# Minibinder design against small nuclear ribonucleoprotein E

Target, small nuclear ribonucleoprotein E: MAYRGQGQKVQKVMVQPINLIFRYLQNRSRIRVWLYEQVNMRTEGSIIGFDECMNLVLDDAEEIHSKTKSRKQLGRIMLKGDNITLLQSVSN

Starting binder: DSLSKEEIDFMMYFVIVRILKLLKEGGSGKEKEVSDALNKLYKKYAKLIEKANGDEAKILKLLQEYKKEAFDIAAKISKDPKIAKIKSKLEN

Structure prediction before any mutation:
């Protein structure tokens, strides 16, 4: 048998969270990315690439400054996974 | 537009996976000890995040603190140089 109850629980836990990112890729979701220690801005874009270190490739990316609400167009960018605090789906 | 529990859980869980993968690559042999400590840390921060009652600013700050503490714990237990490098980047 490939699994017992205990091994099944561990593997189930390891698999469930990564399904979130695959859903984002499948749906071409626009996501908001909060970067570590950047309280004054966030990045949004359509996720088109992802790796095991959570390095992201975003298309049509924007940098959104929280105070001014200004948006800077960034095009296609790569974000380093180690700098990411949170990924959030946006309703669009 | 609100932060979902699934998105928060994904990010908290991914921090643990990232650290354990780095430990496996580094060969310290400390994976179990670190895993045990990080599971306790996860439970601590999960409770704190629940008490934040959907306050986005508080939750983002708690996630940043969680990530910083997770890498600090892992660096101290394992002495892994890659983990220590990421820890130092987080302490700015």
């Amino acid at each position: 048998m490939a699994y017992r109850g205990q091994g099944q629980k561990v593997q189930k836990v390891m698999v469930q969270p990564i399904n979130l990112i695959f859903r984002y890729l499948q749906n071409r979701s626009r996501i908001r990315v909060w970067l570590y220690e950047q309280v004054n801005m966030r990045t949004e874009g359509s996720i088109i690439g992802f790796d095991e270190c959570m390095n992201l490739v975003l298309d049509d990316a924007e940098e959104i400054h929280s105070k001014t609400k200004s948006r800077k167009q960034l095009g296609r960018i790569m974000l380093k996974g180690d700098n990411i605090t949170l990924l959030q789906s946006v309703s669009n | 537009d609100s932060l979902s529990k699934e998105e928060i859980d994904f990010m908290m869980y991914f921090v643990i996976v990232r650290i354990l993968k780095l430990l496996k690559e580094g060969g310290s042999g400390k994976e179990k000890e670190v895993s045990d400590a990080l599971n306790k840390l996860y439970k601590k921060y999960a409770k704190l995040i629940e008490k934040a009652n959907g306050d986005e600013a508080k939750i983002l700050k708690l996630l940043q603190e969680y990530k910083k503490e997770a890498f600090d714990i892992a660096a101290k237990i394992s002495k892994d140089p890659k983990i220590a490098k990421i820890k130092s980047k987080l302490e700015n």

All structures and effects on binding are a prediction model's presumably reasonable guesses, not measurements.

## Contacts along binder helices 1 and 3

As predicted, Leu63Phe with Lys67Ile is a loss for binding against the starting design, which remains the baseline. In binder helix 3, Leu63 rests on target Leu86, and Lys67 hydrogen-bonds to the backbone of target Asp82 and Ile84. The variant has no reliable pose, but isoleucine's side chain cannot make such bonds, which may contribute.

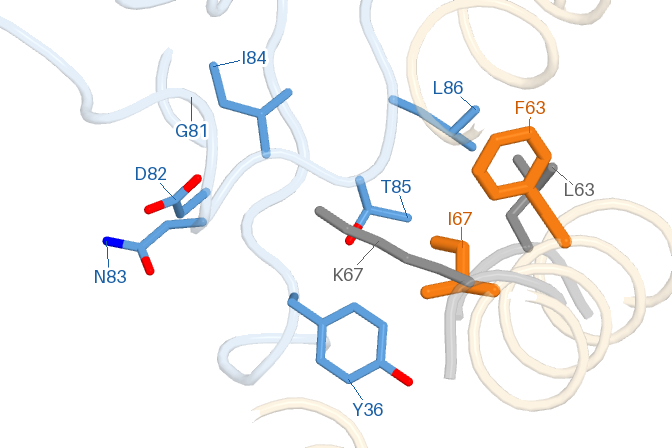
Lys67Ile and Leu63Phe near target Asp82, Ile84 and Leu86, with old side chains gray, new ones orange and target residues blue. Dashes in these pictures mark polar contacts in a single prediction; the discussion ignores those that don't recur across predictions.

Predicted affinity after Phe10Leu and Met11Leu is reduced. In binder helix 1, Phe10 covers target Pro17, Leu20 and Met54, while Met11 reaches target Met54 and Ile84 through Leu86. The variant cannot be placed with confidence, so the cause is unclear.

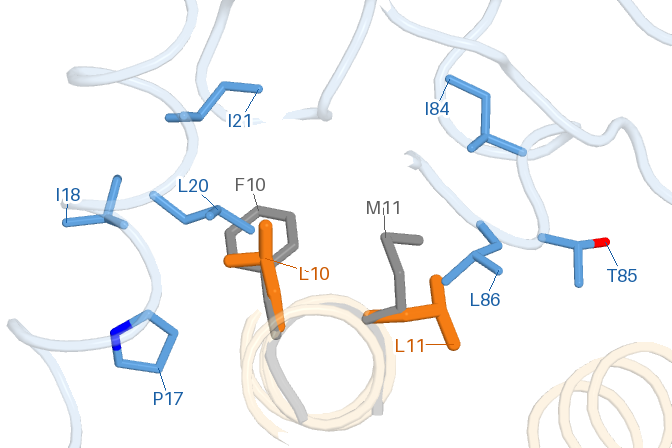
Phe10Leu and Met11Leu, overlaid on the baseline pose, near target Pro17, Leu20 and Leu86.

Versus the baseline, the Glu7Leu and Phe14Val variant is predicted to be the weaker binder. Binder Glu7 hydrogen-bonds to target Tyr24 and the Ser89 backbone, and binder Phe14 lies against target Cys53 and Met54. The new pose is uncertain, but lost polar bonds or lost bulk could be responsible.

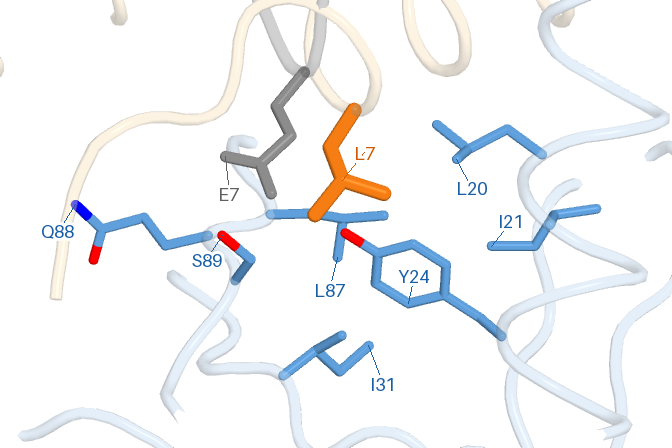
Glu7Leu near target Tyr24, Gln88 and Ser89.

Combining Glu7Arg, Glu56Tyr and Leu90Gln reads as a large loss for predicted binding. Besides reversing the charge beside target Tyr24, it replaces binder residues that touch target Trp34 (Glu56) and Tyr36 (Leu90). No dependable pose shows which change matters.

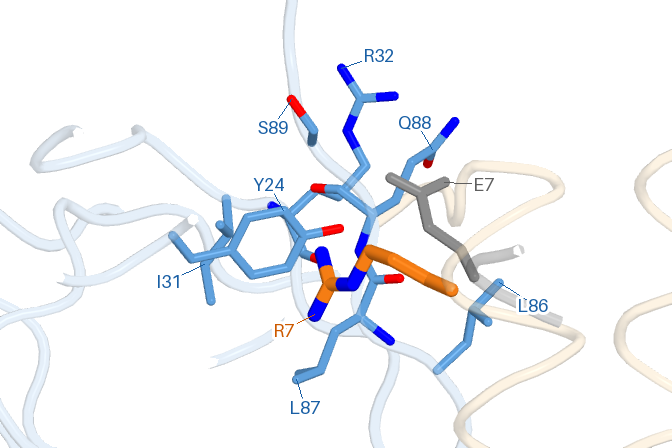
Glu7Arg, overlaid on the baseline pose, near target Tyr24 and Gln88.

Modelled affinity improves after Leu3Ile and Phe10Leu, and this variant becomes the baseline. Ile3, in the binder's opening loop, keeps target Leu86 but leaves Gln88. Binder Leu10 holds the patch that phenylalanine covered, and binder Phe14 gains target Ile18. The earlier loss with Phe10Leu may therefore reflect its pairing with Met11Leu.

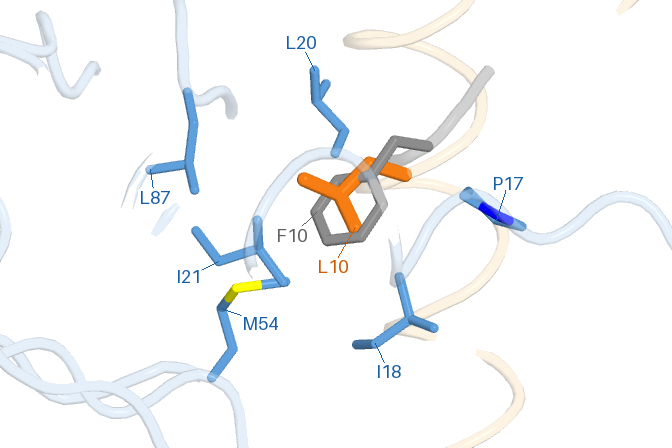
Phe10Leu near target Pro17, Leu20 and Met54.

The Leu10Gln and Met11Ala variant is predicted to bind about as well as the baseline, which stays. Binder Gln10 keeps target Pro17 and Leu20 but loses Met54, and binder Ala11 touches only target Leu86. Methionine's longer reach to target Ile84 and Thr85 seems dispensable.

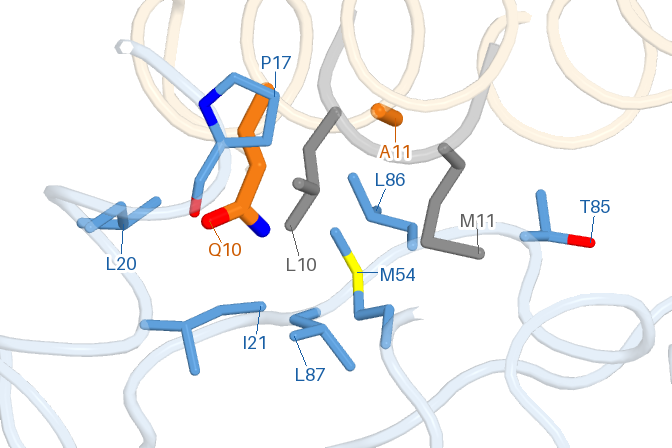
Leu10Gln and Met11Ala near target Pro17, Leu20 and Leu86.

## The target loops around Tyr36, Cys53 and Asp82

Ile3Leu, Arg18Tyr and Lys89Glu together are a large computed loss for binding. In the baseline, binder Arg18 forms a salt bridge with target Asp82, and binder Lys89 grazes target Asn83. Making the binder more negative near this acidic loop may be unfavorable, though there is no trustworthy pose to check.

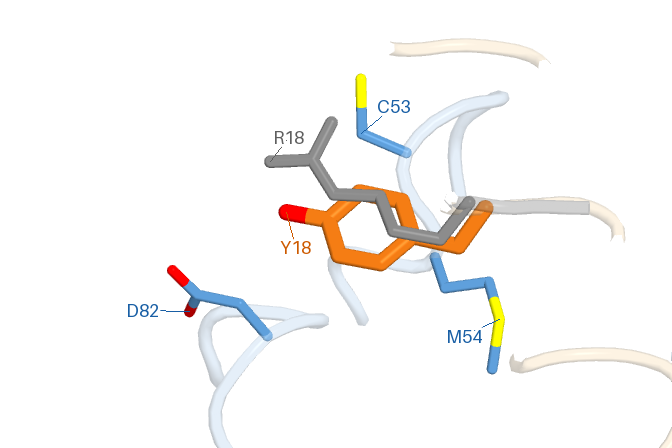
Arg18Tyr near target Cys53, Met54 and Asp82.

Expected affinity after Leu90Trp and Asn92Lys is essentially unchanged, and neither is kept. In binder helix 4, Trp90 still leans on target Tyr36 but lacks the backbone hydrogen bond made by Leu90. Binder Lys92 gives up only a faint touch on target Glu37.

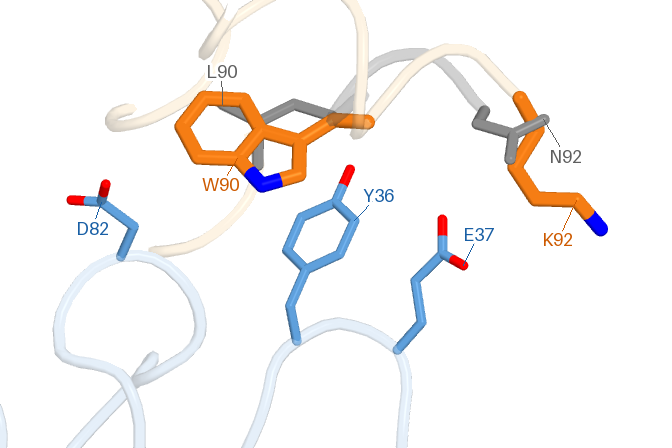
Leu90Trp and Asn92Lys near target Tyr36 and Glu37.

The Ile8Val, Phe14Met and Ser35Gln variant is modelled as the stronger binder and becomes the baseline. Binder Met14 keeps target Ile18 and Met54 while releasing Cys53. Binder position 8 only brushes target Leu86, and position 35 has no lasting contact. A better fit by flexible methionine is plausible, but no variant isolates it.

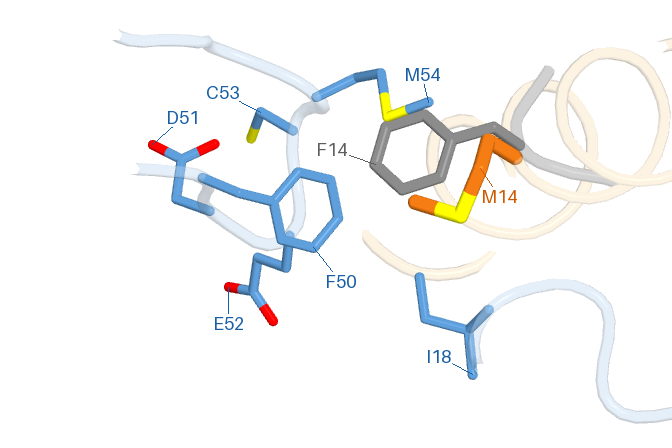
Phe14Met near target Ile18, Cys53 and Met54.

Asp1Ser, Met11Ala and Gln64Arg amount to a predicted gain for binding, and all are carried forward. Binder Arg64 retains glutamine's packing against target Tyr36 and Thr85 and adds hydrogen bonds to the target backbone at Leu35 and Tyr36. Its long side chain is well suited to reaching backbone carbonyls. This may outweigh the smaller footprint of binder Ala11 and the loss of Asp1's salt bridge to target Arg32.

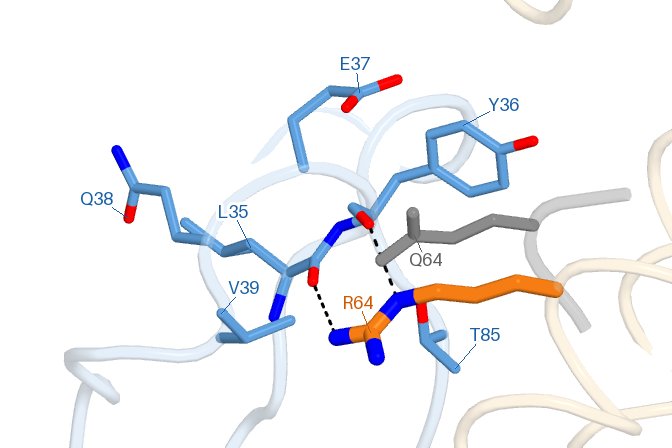
Gln64Arg near target Leu35, Tyr36 and Thr85.

Computed affinity falls after Ile3Lys and Arg64Lys. Binder Lys64 bonds to the target backbone at Tyr36 but no longer at Leu35, and binder Lys3 loses target Gln88. Lysine preserves arginine's charge, so the broader bonding reach of the guanidinium group may be what counts.

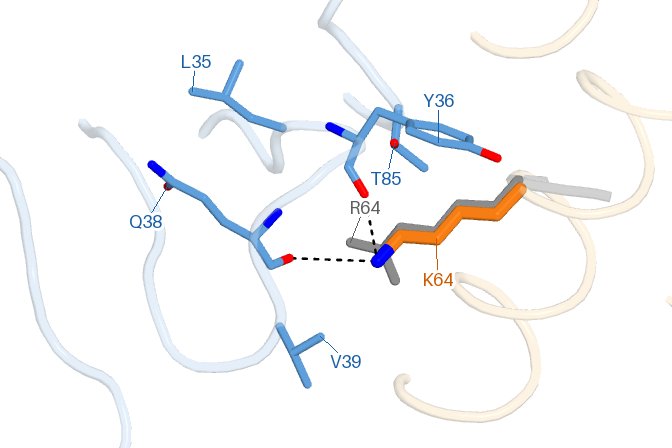
Arg64Lys near target Leu35 and Tyr36.

Against the baseline, the Met14Gln, Lys21Ile and Lys67Glu variant is expected to bind more weakly. Binder Gln14 trades packing against target Ile84 and Leu87 for a hydrogen bond to the Gly81 backbone. Binder Ile21 loses the salt bridge to target Glu52, and binder Glu67 loses the bonds to the target backbone at Asp82 and Ile84. A carboxylate cannot donate to carbonyls, which makes Glu67 a reasonable suspect.

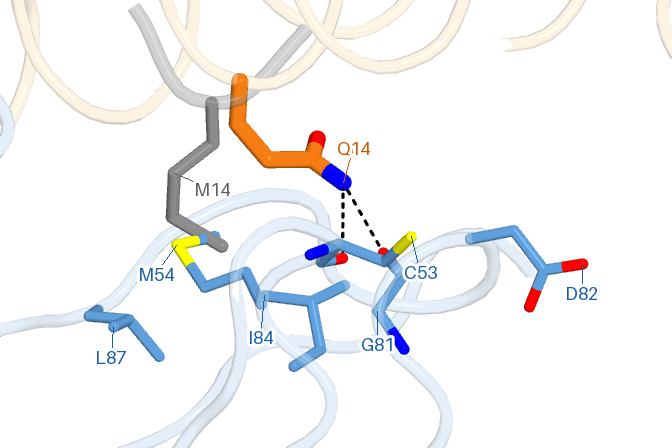
Met14Gln near target Met54, Gly81 and Leu87.

## The target helix around Pro17 and Leu20

Leu10Tyr with Leu90Trp comes out as a modelled loss for binding. Binder Tyr10 extends beyond target Pro17 and Leu20 to Ile21, Met54 and Leu87, but binder Asp9, Tyr13 and Met14 all lose contacts. Binder Trp90 again lacks the backbone bond to target Tyr36. Since that mutation was tolerated earlier, crowding by the tyrosine ring seems the likelier cause.

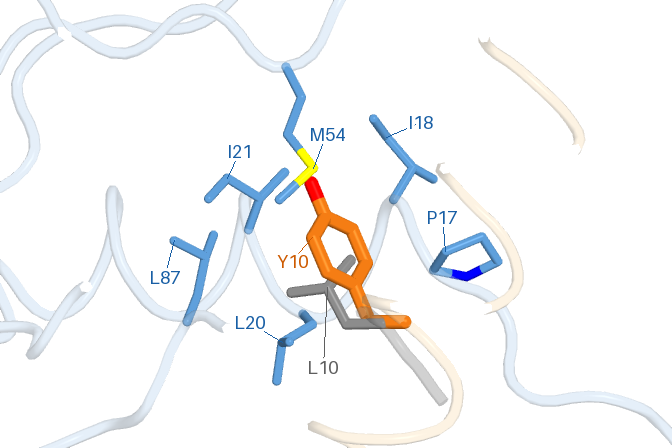
Leu10Tyr near target Ile21, Met54 and Leu87.

Predicted affinity drops sharply after Leu10Ile, Ala11Gly and Leu63Phe. The pose shifts: binder Ile10 exchanges target Pro17 for Tyr24, binder Gly11 leaves target Leu86, and binder Phe63 spreads onto target Thr85. Glycine and beta-branched isoleucine suit a helix less well than the residues they replace, and the new ring needs more room, so any of them could contribute.

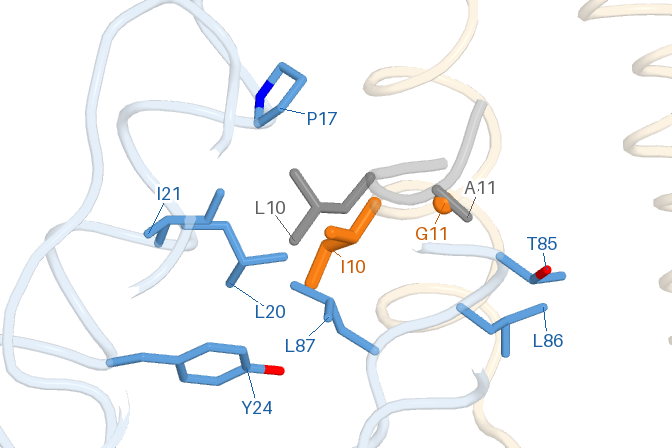
Leu10Ile and Ala11Gly near target Leu20, Tyr24 and Leu86.

The Leu10Phe, Tyr13Asn and Arg64Lys variant is computed to be weaker than the baseline. Binder Phe10 reaches as widely as tyrosine did, and binder Asp9 and Met14 again lose contacts, consistent with crowding. Binder Asn13 also loses target Ile18, and binder Lys64 misses the backbone of target Leu35, so the cost may be shared.

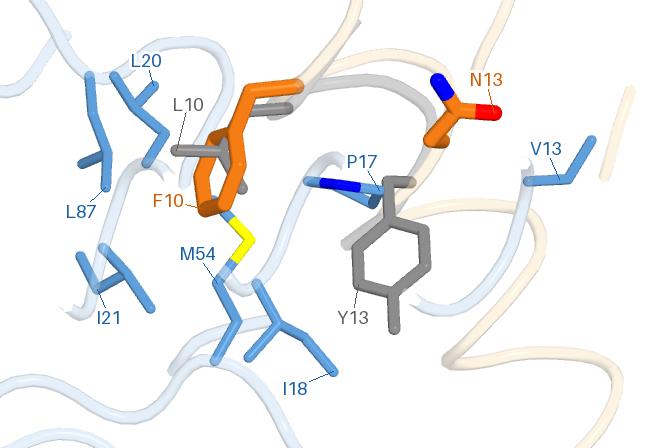
Leu10Phe and Tyr13Asn near target Pro17, Ile18 and Leu20.

## Polar contacts at target Arg23, Tyr36 and Glu52

Ile3Leu, Glu6Lys and Arg64Asn add up to a predicted loss for binding. Binder Lys6 replaces the salt bridge to target Arg23 with a like charge, and binder Leu3 loses target Gln88. Binder Asn64 hydrogen-bonds to target Thr85 but seems too short for the backbone bonds arginine made.

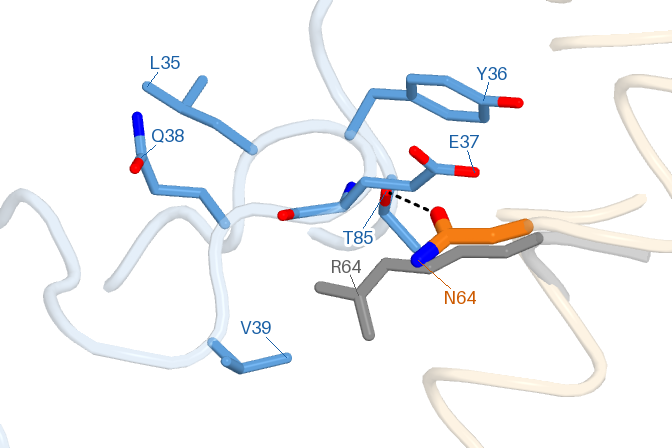
Arg64Asn near target Tyr36, Glu37 and Thr85.

Modelled affinity after Ile3Asn and Arg64Ile is reduced. Binder Asn3 hydrogen-bonds to target Gln88 but no longer covers Leu86. Binder Ile64 sits against target Tyr36 and Glu37 without bonding to the backbone. The pair apparently puts a polar group where packing is useful and a hydrocarbon where a donor is useful.

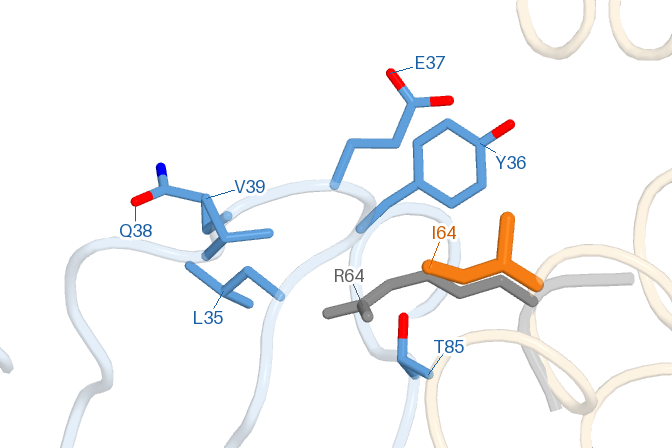
Arg64Ile near target Leu35, Tyr36 and Glu37.

Next to the baseline, the Glu6Trp and Leu90Phe variant is predicted to be the weaker binder. Binder Trp6 keeps target Leu20 but loses the salt bridge to Arg23, while binder Phe90 touches target Tyr36 without the backbone hydrogen bond. Aromatic bulk does not seem to compensate.

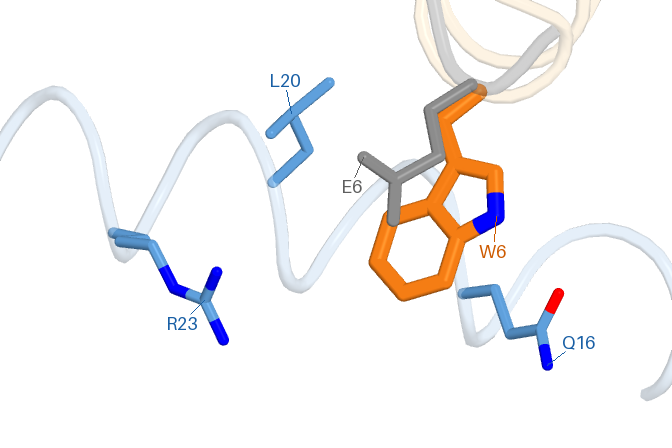
Glu6Trp near target Leu20 and Arg23.

Arg18Gln with Lys21His is a computed gain for binding, and both are kept. Binder Gln18 stays against target Cys53, and binder His21 against target Glu52 and Cys53, while binder Arg64 gains target Val39. The salt bridges from these positions to target Asp82 and Glu52 disappear, so the contacts do not readily explain the improvement.

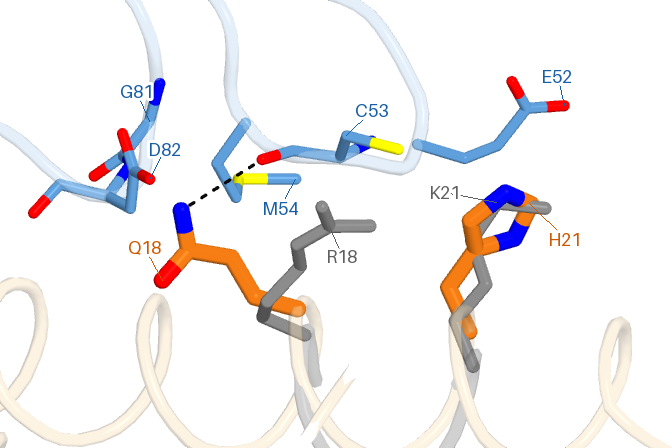
Arg18Gln and Lys21His near target Glu52, Cys53 and Asp82.

## The whole interface

The best design carries Asp1Ser, Leu3Ile, Ile8Val, Phe10Leu, Met11Ala, Phe14Met, Arg18Gln, Lys21His, Ser35Gln and Gln64Arg. Its interface is confidently modelled, and it is predicted to bind far better than the start.

Final binder: SSISKEEVDLAMYMVIVQILHLLKEGGSGKEKEVQDALNKLYKKYAKLIEKANGDEAKILKLLREYKKEAFDIAAKISKDPKIAKIKSKLEN

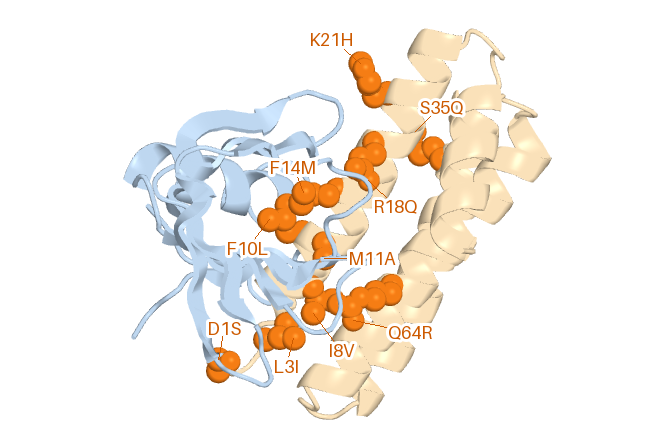
The final complex, with the target pale blue, the binder pale orange and side chains that differ from the start as orange spheres.

The predictions favor moderately sized nonpolar side chains at the center of the interface. Binder Leu10 meets target Ile18, Leu20 and Ile21, and binder Met14 meets target Met54 and Leu87. Binder Ile3, Ala11, Leu60 and Leu63 surround target Leu86.

Around this core, they favor long hydrogen-bond donors facing the target backbone: binder Arg64 for target Leu35 and Tyr36, and binder Lys67 for target Gly81, Asp82 and Ile84. They also favor keeping binder Glu6 opposite target Arg23, Glu7 beside target Gln88, and Leu90 on target Tyr36. Binder positions 18 and 21 do well with polar side chains that form no salt bridge.

The predictions disfavor variants with aromatic rings at binder positions 10 or 63, glycine at 11, or replacements for Glu6, Glu7, Arg64 or Lys67. Every mutation came in combination with others, so each of these preferences is an inference.